# Antibody substitutions against SH3BGRL

Target, human adapter protein SH3BGRL: VIRVYIASSSGSTAIKKKQQDVLGFLEANKIGFEEKDIAANEENRKWMRENVPENSRPATGYPLPPQIFNESQYRGDYDAFFEARENNAVYAFLGLTAPPGSKEAEVQAKQQA

Starting antibody Fv, numbered sequentially along each chain: VH: EVQLVESGAEVKKPGSSVKVSCKASGGTFSSYAISWVRQAPGQGPEWMGGIIPILGIAKYAPKFQGRVTITADDFAGTVYMELSSLRSEDTAMYYCARDSSGWYDFDYWGKGTTVTVSS VL: QSVLTQPPSVSAAPGQKVTISCSGSSSNIGNNYVSWYQQLPGTAPKLLIYENNKRPSGIPDRFSGSKSGTSATLGITGLQTGDEANYYCGTWDSSLSAYVVFGGGTKLTVL

Structure prediction before any mutation:
């Protein structure tokens, strides 16, 4: 299950947009996911802070949402998601198999051929 | 260098409210937690609450729930604390403090500002 | 009293070592990181130890922290007269509503 850590109460337009871009992509592609709201639940914020790898944390302050996991395995932040989408590699980024007939599936088929 | 500057000392009557500001300078403000911690004479520090401005998260200690409101103005780089229904027991030094790690490790503190409640 | 319990005072001679305890519960020290603060007279608190046993830049290694179960300990070796201060532990409490708690403080006297 894909888990996306978000802050529902964020007043930042940039954070809101990034969160919606990730969640909207998952919904549009019918990818199952759970939202983990760090504003409503301090245990979610604690878990996110503890499980974002050291090399993916900002030099100062908190790692900012959205943060994307597959179960407990860290996949990346918004920038990593955006990069994967630009390269037609979102399913691989999420640790999932691309749908048949997608552009990403065509790229994967070429690699195996 | 990050500096935290609280607004000036206040003398208040019981039953009134006080609003103290904390302005951060010299660094990024919006991704840090800013807390208000008070200390009555001869006593230890007491956390009142805190805010992470960019996330819109504010939390309050149970003792102060309902009497304290903490807000932020991200563009001004300022956090405010308002304490209502003041009593003589609210006489204390009030500090703002920055938590850079997310684990409530207050690595920068203002010099504090005194609020005195007397009739 | 405070949710976190510290001895009211400790004392030792220059050059000696001292430990300061901080006792809590599973909802605070037991499951959350502990920090320690030094407060010299007339000043704001200063962070000495974070994440149980880490030192911020500029804090000498004669200050150390540890945690076991629901108790935390600040250790100070090579005591100097300038170490005379109040010392406070702090941590997160997750029982009712997540919030920060401090100990009542320990006054260190260097004789």
């Amino acid at each position: 299950v894909i888990r996306v850590y978000i802050a529902s109460s964020s007043g930042s337009t940039a954070i809101k947009k990034k969160q919606q871009d990730v969640l909207g992509f998952l919904e549009a592609n019918k990818i199952g996911f759970e939202e983990k709201d760090i504003a409503a639940n301090e245990e979610n914020r604690k878990w996110m802070r503890e499980n974002v790898p050291e090399n993916s944390r900002p030099a100062t302050g908190y790692p900012l949402p959205p943060q994307i996991f597959n179960e407990s395995q860290y996949r990346g932040d918004y920038d990593a998601f955006f990069e994967a989408r630009e390269n037609n590699a979102v399913y691989a980024f999420l640790g999932l198999t691309a749908p048949p007939g997608s552009k990403e599936a065509e790229v994967q088929a070429k690699q195996q051929a | 260098e990050v500096q935290l500057v609280e607004s000036g000392a206040e003398v208040k009557k019981p039953g009134s409210s006080v609003k103290v500001s904390c302005k951060a300078s010299g660094g990024t403000f919006s991704s840090y937690a800013i807390s208000w911690v008070r200390q009555a004479p001869g006593q230890g520090p007491e956390w009142m609450g805190g805010i992470i401005p960019i996330l819109g998260i504010a939390k309050y200690a149970p003792k102060f729930q309902g009497r304290v409101t903490i807000t932020a103005d991200d563009f001004a780089g300022t956090v405010y604390m308002e304490l209502s229904s003041l009593r003589s027991e609210d006489t204390a030094m009030y500090y703002c403090a920055r938590d850079s790690s997310g684990w409530y490790d207050f690595d920068y503190w203002g010099k504090g500002t005194t609020v005195t409640v007397s009739s | 009293q405070s949710v976190l319990t510290q001895p009211p005072s400790v004392s030792a001679a220059p050059g000696q070592k001292v430990t300061i305890s901080c006792s809590g519960s599973s909802s605070n020290i037991g499951n959350n990181y502990v920090s320690w603060y030094q407060q010299l007279p007339g000043t704001a608190p200063k962070l000495l130890i974070y994440e149980n046993n880490k030192r911020p830049s500029g804090i000498p290694d004669r200050f150390s922290g540890s945690k076991s179960g629901t108790s935390a300990t600040l250790g100070i070796t090579g005591l100097q007269t300038g170490d005379e201060a109040n010392y406070y532990c702090g941590t997160w409490d997750s029982s009712l509503s997540a919030y920060v708690v401090f100990g009542g403080g320990t006054k260190l006297t260097v004789l």

All structures and outcomes here are computed predictions rather than measurements, and real binding may differ.

## Trial 1: heavy-chain S31N, I52M and A58T

Heavy-chain S31 grazes target G61 and Y62, I52 rests against target R45 and Y62, and A58 has no lasting contact. What do these substitutions do?

Result: Predicted affinity increases, and this becomes the parent sequence. N31 also brushes target T60, M52 keeps the same partners, and T58 stays clear. Flexible methionine may fit better, but no single substitution can be credited.

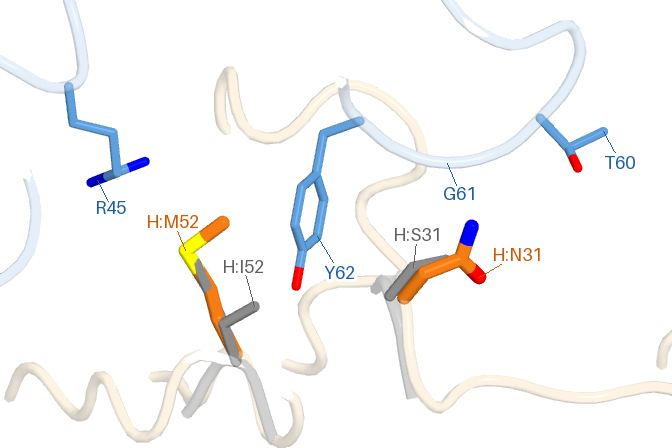
Heavy-chain S31N and I52M, old side chains gray and new orange, with target R45, T60, G61 and Y62 in blue. Throughout, dashed lines are the polar contacts of just the one model drawn; a bond that most other predictions lack is treated as absent in the text.

## Trial 2: heavy-chain K59N; light-chain W92V

Heavy-chain K59 just reaches target E42, while light-chain W92 lies against target E42 and K46. How do smaller residues fare?

Result: The rank is essentially unchanged, so the parent sequence stays. N59 hydrogen-bonds to E42, while V92 loses contact. The new bond may offset the lost aromatic packing.

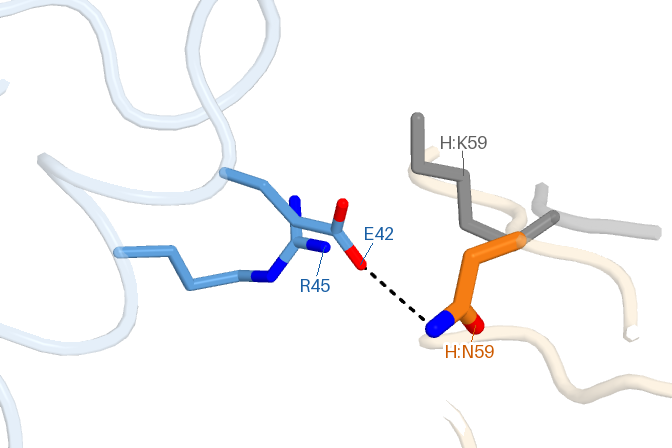
Heavy-chain K59N with target E42 and R45.

## Trial 3: heavy-chain T28P; light-chain N31D, N32D and S94R

Heavy-chain T28 has no stable contact. Light-chain N32 and the N31 backbone hydrogen-bond to target K46, and S94 skims target E43. What follows from adding proline and charges?

Result: Predicted affinity holds level, and nothing is kept. D32 forms a salt bridge with K46, and R94 with E43, while D31 loses its backbone bond. Repulsion may cancel the gains, since D32 nears target E50 and R94 nears K46.

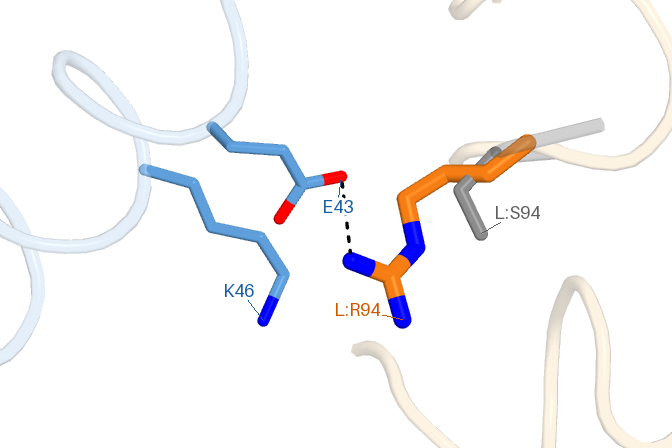
Light-chain S94R with target E43 and K46.

## Trial 4: heavy-chain S35H and D105E; light-chain S35H and K54R

Of these residues, only light-chain K54 steadily engages the target, through a salt bridge to E54. What happens when all four grow?

Result: The design ranks lower and is dropped. R54 keeps the bridge and the others remain out of contact, but heavy-chain M52 loses its packing against target R45. The bulkier histidines may disturb the support for the binding loops.

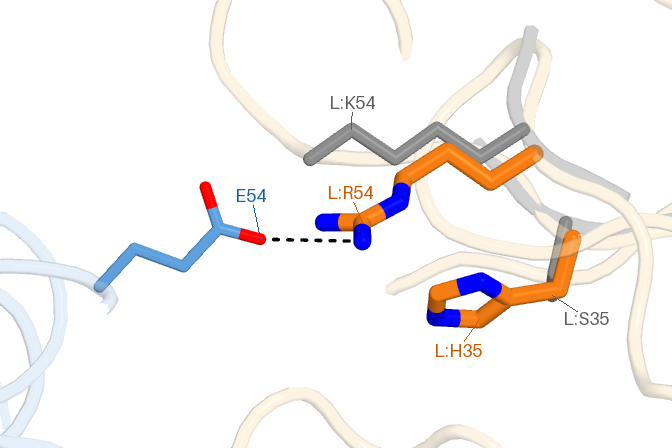
Light-chain K54R and S35H with target E54.

## Trial 5: light-chain N32D and K54R

Light-chain N32 hydrogen-bonds to target K46, and K54 pairs with target E54. How do aspartate and arginine compare?

Result: There is no clear predicted change, and the parent sequence stands. D32 only grazes K46, and R54 reproduces the existing salt bridge, apparently adding little.

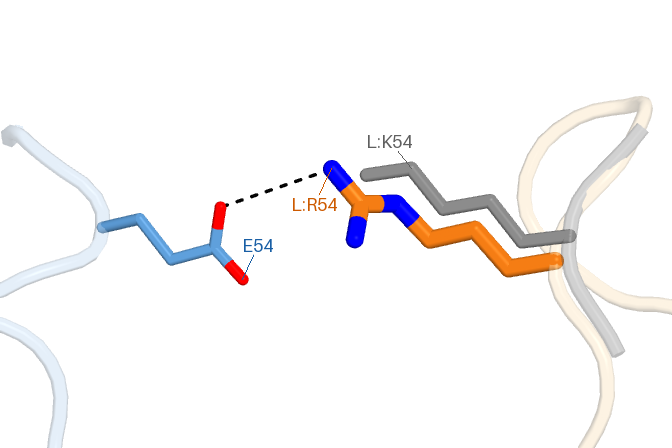
Light-chain K54R with target E54.

## Trial 6: heavy-chain D105E; light-chain N31D and V100E

Light-chain N31 bonds to target K46 through its backbone, while light-chain V100 and heavy-chain D105 lack steady contacts. What do acidic replacements do?

Result: The design ranks alongside the parent sequence and is set aside. D31 keeps the backbone bond, which needs no particular side chain. Neither glutamate finds a target partner, which may explain the tie.

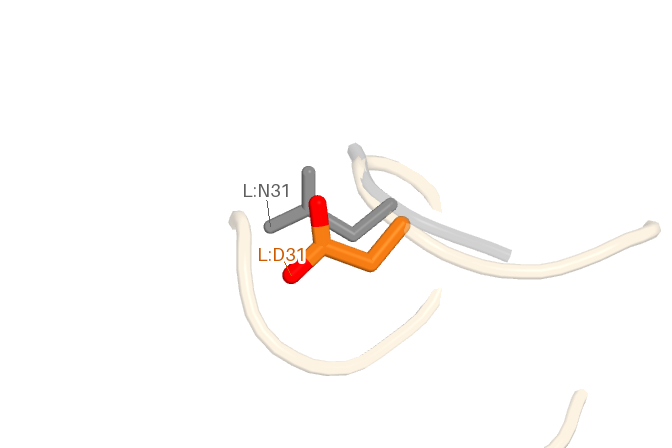
Light-chain N31D, with no target residue near enough to draw.

## Trial 7: light-chain N32D and E51D

Light-chain N32 hydrogen-bonds to target K46, and E51 forms a salt bridge with target R49. What if the first gains a charge and the second shortens?

Result: A slight predicted gain makes this the parent sequence. D32 bridges both K46 and R49, while D51 loses contact in this model. Earlier designs with N32D tied, so shortening E51 may help by leaving R49 available to D32.

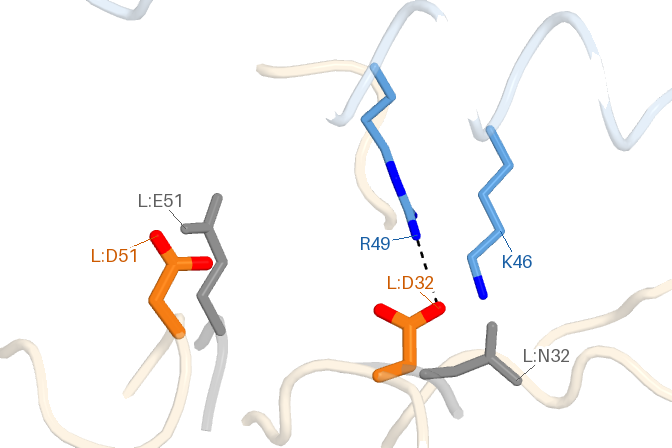
Light-chain N32D and E51D with target K46 and R49.

## Trial 8: heavy-chain D105E; light-chain N31Y

Heavy-chain D105 has no lasting contact, and light-chain N31 now only brushes target K46. Does longer reach matter?

Result: Predicted affinity hardly moves, and neither substitution is kept. E105 pairs with target R49, while Y31 hydrogen-bonds to target E43 and leans on K46. Losses elsewhere, including the salt bridge between heavy-chain K59 and target E42, may balance these gains.

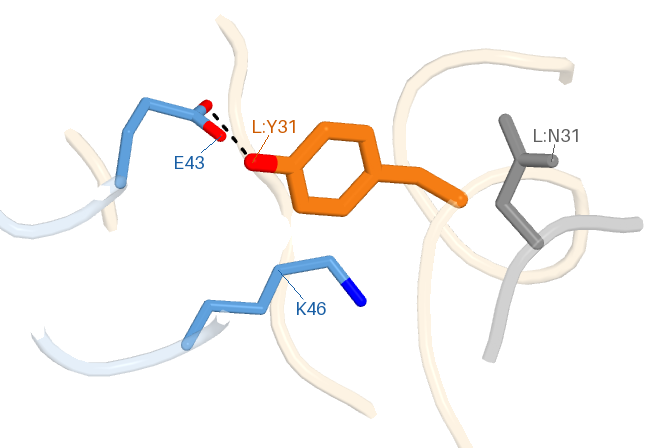
Light-chain N31Y with target E43 and K46.

## Trial 9: heavy-chain T28P; light-chain S94R

Neither heavy-chain T28 nor light-chain S94 now touches the target consistently. What do proline and arginine bring?

Result: The two designs rank about equally, so the parent sequence remains. P28 skims target T60. R94 forms a salt bridge with target E43, possibly offset by the positive charge of nearby target K46.

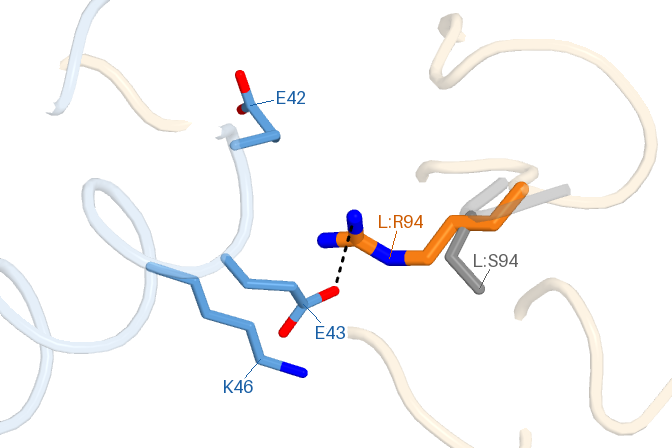
Light-chain S94R with target E42, E43 and K46, the old binder overlaid on the new pose.

## Trial 10: heavy-chain S35H; light-chain K54R

Heavy-chain S35 and light-chain K54 both lack stable contacts in the current parent sequence. How does this pair of substitutions fare?

Result: Predicted affinity is about the same, and neither carries forward. R54 pairs with target E54 and H35 stays clear, while heavy-chain I54 loses packing against target I15 and L64. With D105E also tolerated, light-chain S35H is a plausible cause of the loss in trial 4, though it is untested alone.

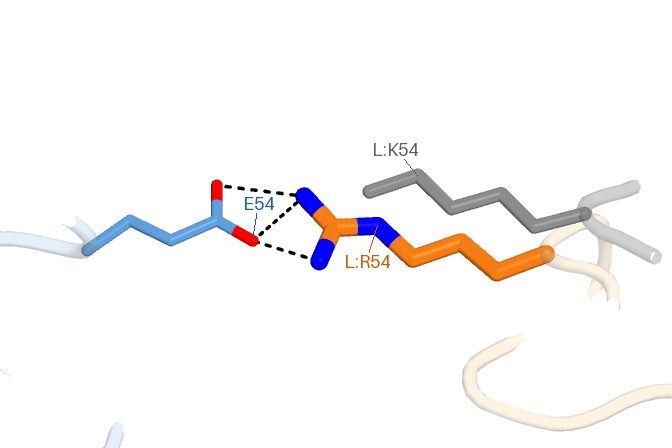
Light-chain K54R with target E54.

## Trial 11: heavy-chain I54L

Heavy-chain I54 nestles against target S12, I15, Y62 and L64, and its backbone hydrogen-bonds to target S10. What does moving the side chain's branch point do?

Result: The substitution is expected to enhance affinity and joins the parent sequence. L54 retains the S10 bond and the packing against I15 and L64, and heavy-chain Y32 regains a hydrogen bond to target T60. Leucine has fewer partners, so the benefit may lie in a less strained fit to this hydrophobic patch.

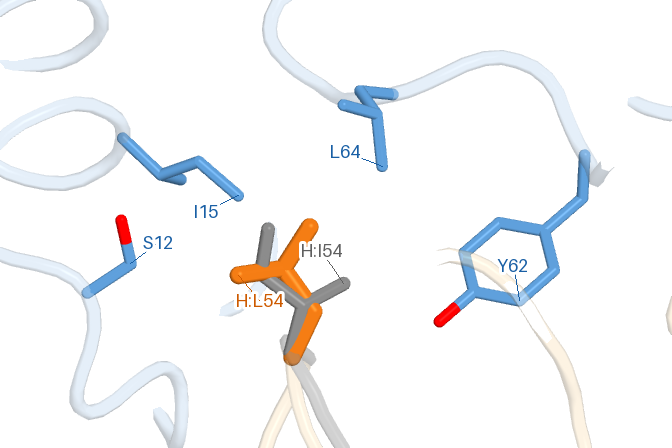
Heavy-chain I54L with target S12, I15, Y62 and L64.

## Trial 12: heavy-chain R98K; light-chain N31D and S94R

Heavy-chain R98 and light-chain S94 have no regular target partners, while the light-chain N31 backbone bonds to target K46. What does this combination do?

Result: The rank barely shifts, and the parent sequence is retained. K98 stays clear and D31 preserves the backbone bond. R94 again pairs with target E43 close to K46, where attraction and repulsion may cancel.

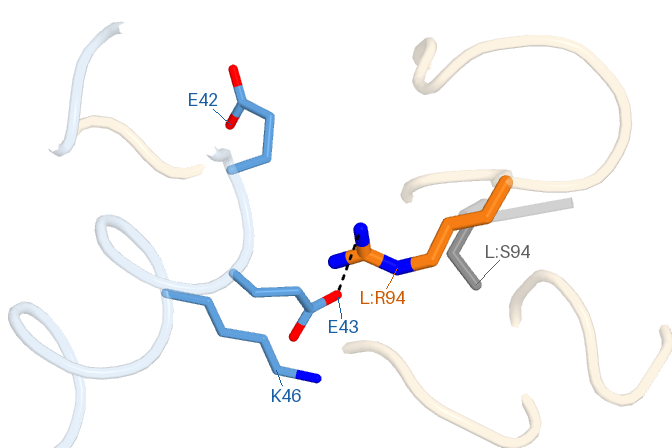
Light-chain S94R with target E42, E43 and K46.

## Trial 13: heavy-chain R98K

Heavy-chain R98, at the base of CDR-H3, makes no sustained target contact. What does lysine do by itself?

Result: The predicted effect is neutral, and it is not adopted. K98 keeps the positive charge and also has no target partner. Heavy-chain Y32 loses contact with target T60 and G61, at no evident cost.

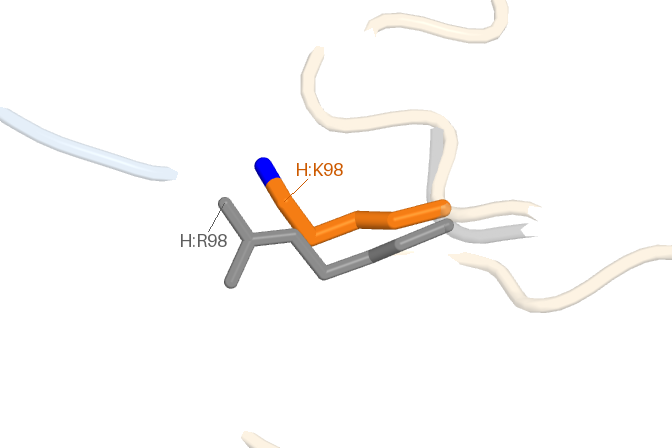
Heavy-chain R98K, with no target residue near enough to draw.

## Trial 14: light-chain S94R

Light-chain S94, in CDR-L3, has no persistent target contact. How does arginine fare alone?

Result: Predicted affinity decreases slightly, so serine stays. R94 again forms its salt bridge with target E43 beside target K46, while heavy-chain hydrogen bonds to target T60 and R45 disappear. Together with the earlier ties, this suggests that the bridge at best repays the cost of approaching K46.

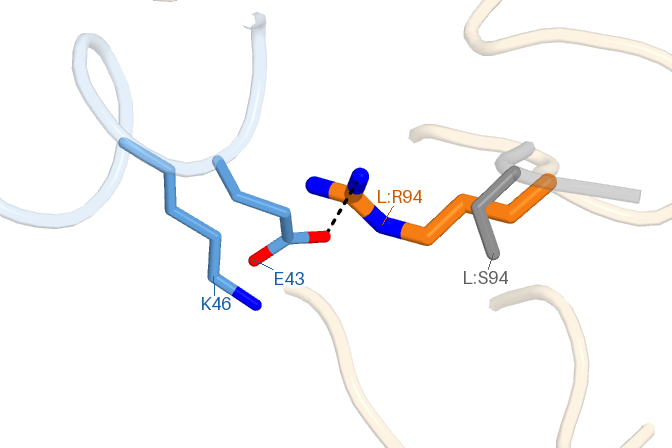
Light-chain S94R with target E43 and K46.

## Trial 15: heavy-chain W103P; light-chain W92H

Heavy-chain W103 lies across the target's helical residues R45, K46 and R49, and light-chain W92 rests on target E42. What happens when both tryptophans are replaced?

Result: There is a large predicted loss, and both substitutions are discarded. The antibody cannot be placed reliably, so its new contacts are unknown. Proline removes a broad aromatic surface and constrains the loop. Since a design with W92V tied, W103P is the likelier cause, although this trial does not isolate it.

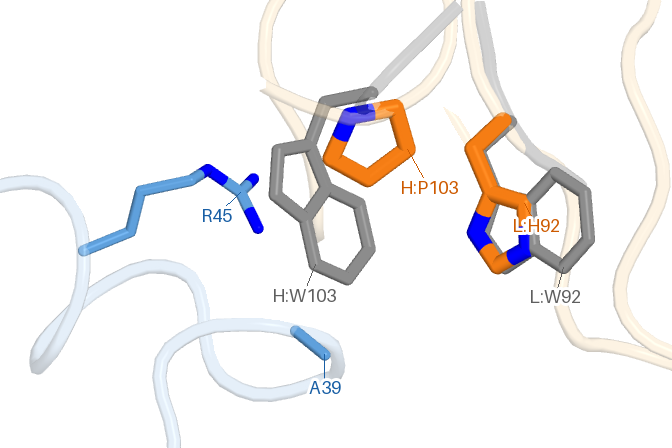
Heavy-chain W103P and light-chain W92H with target A39 and R45, the old binder overlaid on the new pose.

## Which design ranks highest?

The trial 11 design leads, carrying heavy-chain S31N, I52M, I54L and A58T with light-chain N32D and E51D. It ranks far higher than the start, and its interface is predicted with moderate confidence.

Final sequence: VH: EVQLVESGAEVKKPGSSVKVSCKASGGTFSNYAISWVRQAPGQGPEWMGGIMPLLGITKYAPKFQGRVTITADDFAGTVYMELSSLRSEDTAMYYCARDSSGWYDFDYWGKGTTVTVSS VL: QSVLTQPPSVSAAPGQKVTISCSGSSSNIGNDYVSWYQQLPGTAPKLLIYDNNKRPSGIPDRFSGSKSGTSATLGITGLQTGDEANYYCGTWDSSLSAYVVFGGGTKLTVL

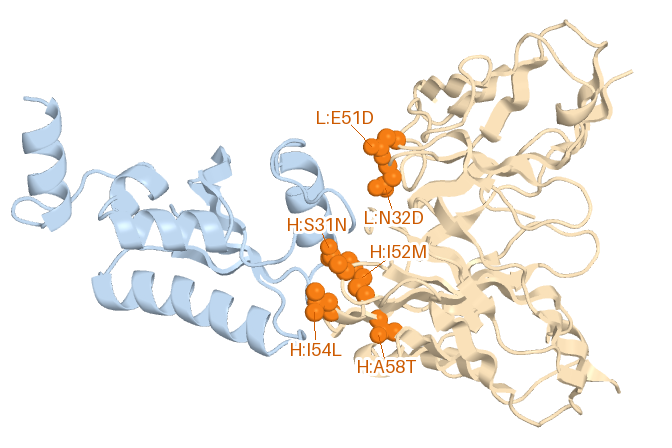
The final complex, with the target pale blue, the binder pale orange and side chains that differ from the start as orange spheres.

## What does this target want from a binder?

The predictions favor a hydrophobic CDR-H2. Heavy-chain M52 meets target R45 and Y62, L54 meets target I15 and L64, and L55 and I57 extend the packing, while the loop's backbone bonds to target S9 and S10. Leucine at heavy-chain 54 is the only gain traced to a single substitution. Nearby, heavy-chain N31 and Y32 offer hydrogen bonds to target T60.

Along the target helix bearing R45, K46 and R49, the models favor aromatic and acidic partners. Heavy-chain W103 covers these residues, and heavy-chain Y104 hydrogen-bonds to R45. In the final model, light-chain D32 pairs with K46, and light-chain D51 does reach R49.

The predictions argue against replacing heavy-chain W103 and light-chain W92 together, against arginine at light-chain 94 beside target K46 and, more tentatively, against histidine at light-chain 35. An added salt bridge often brings no predicted gain when a like charge sits nearby or other contacts give way.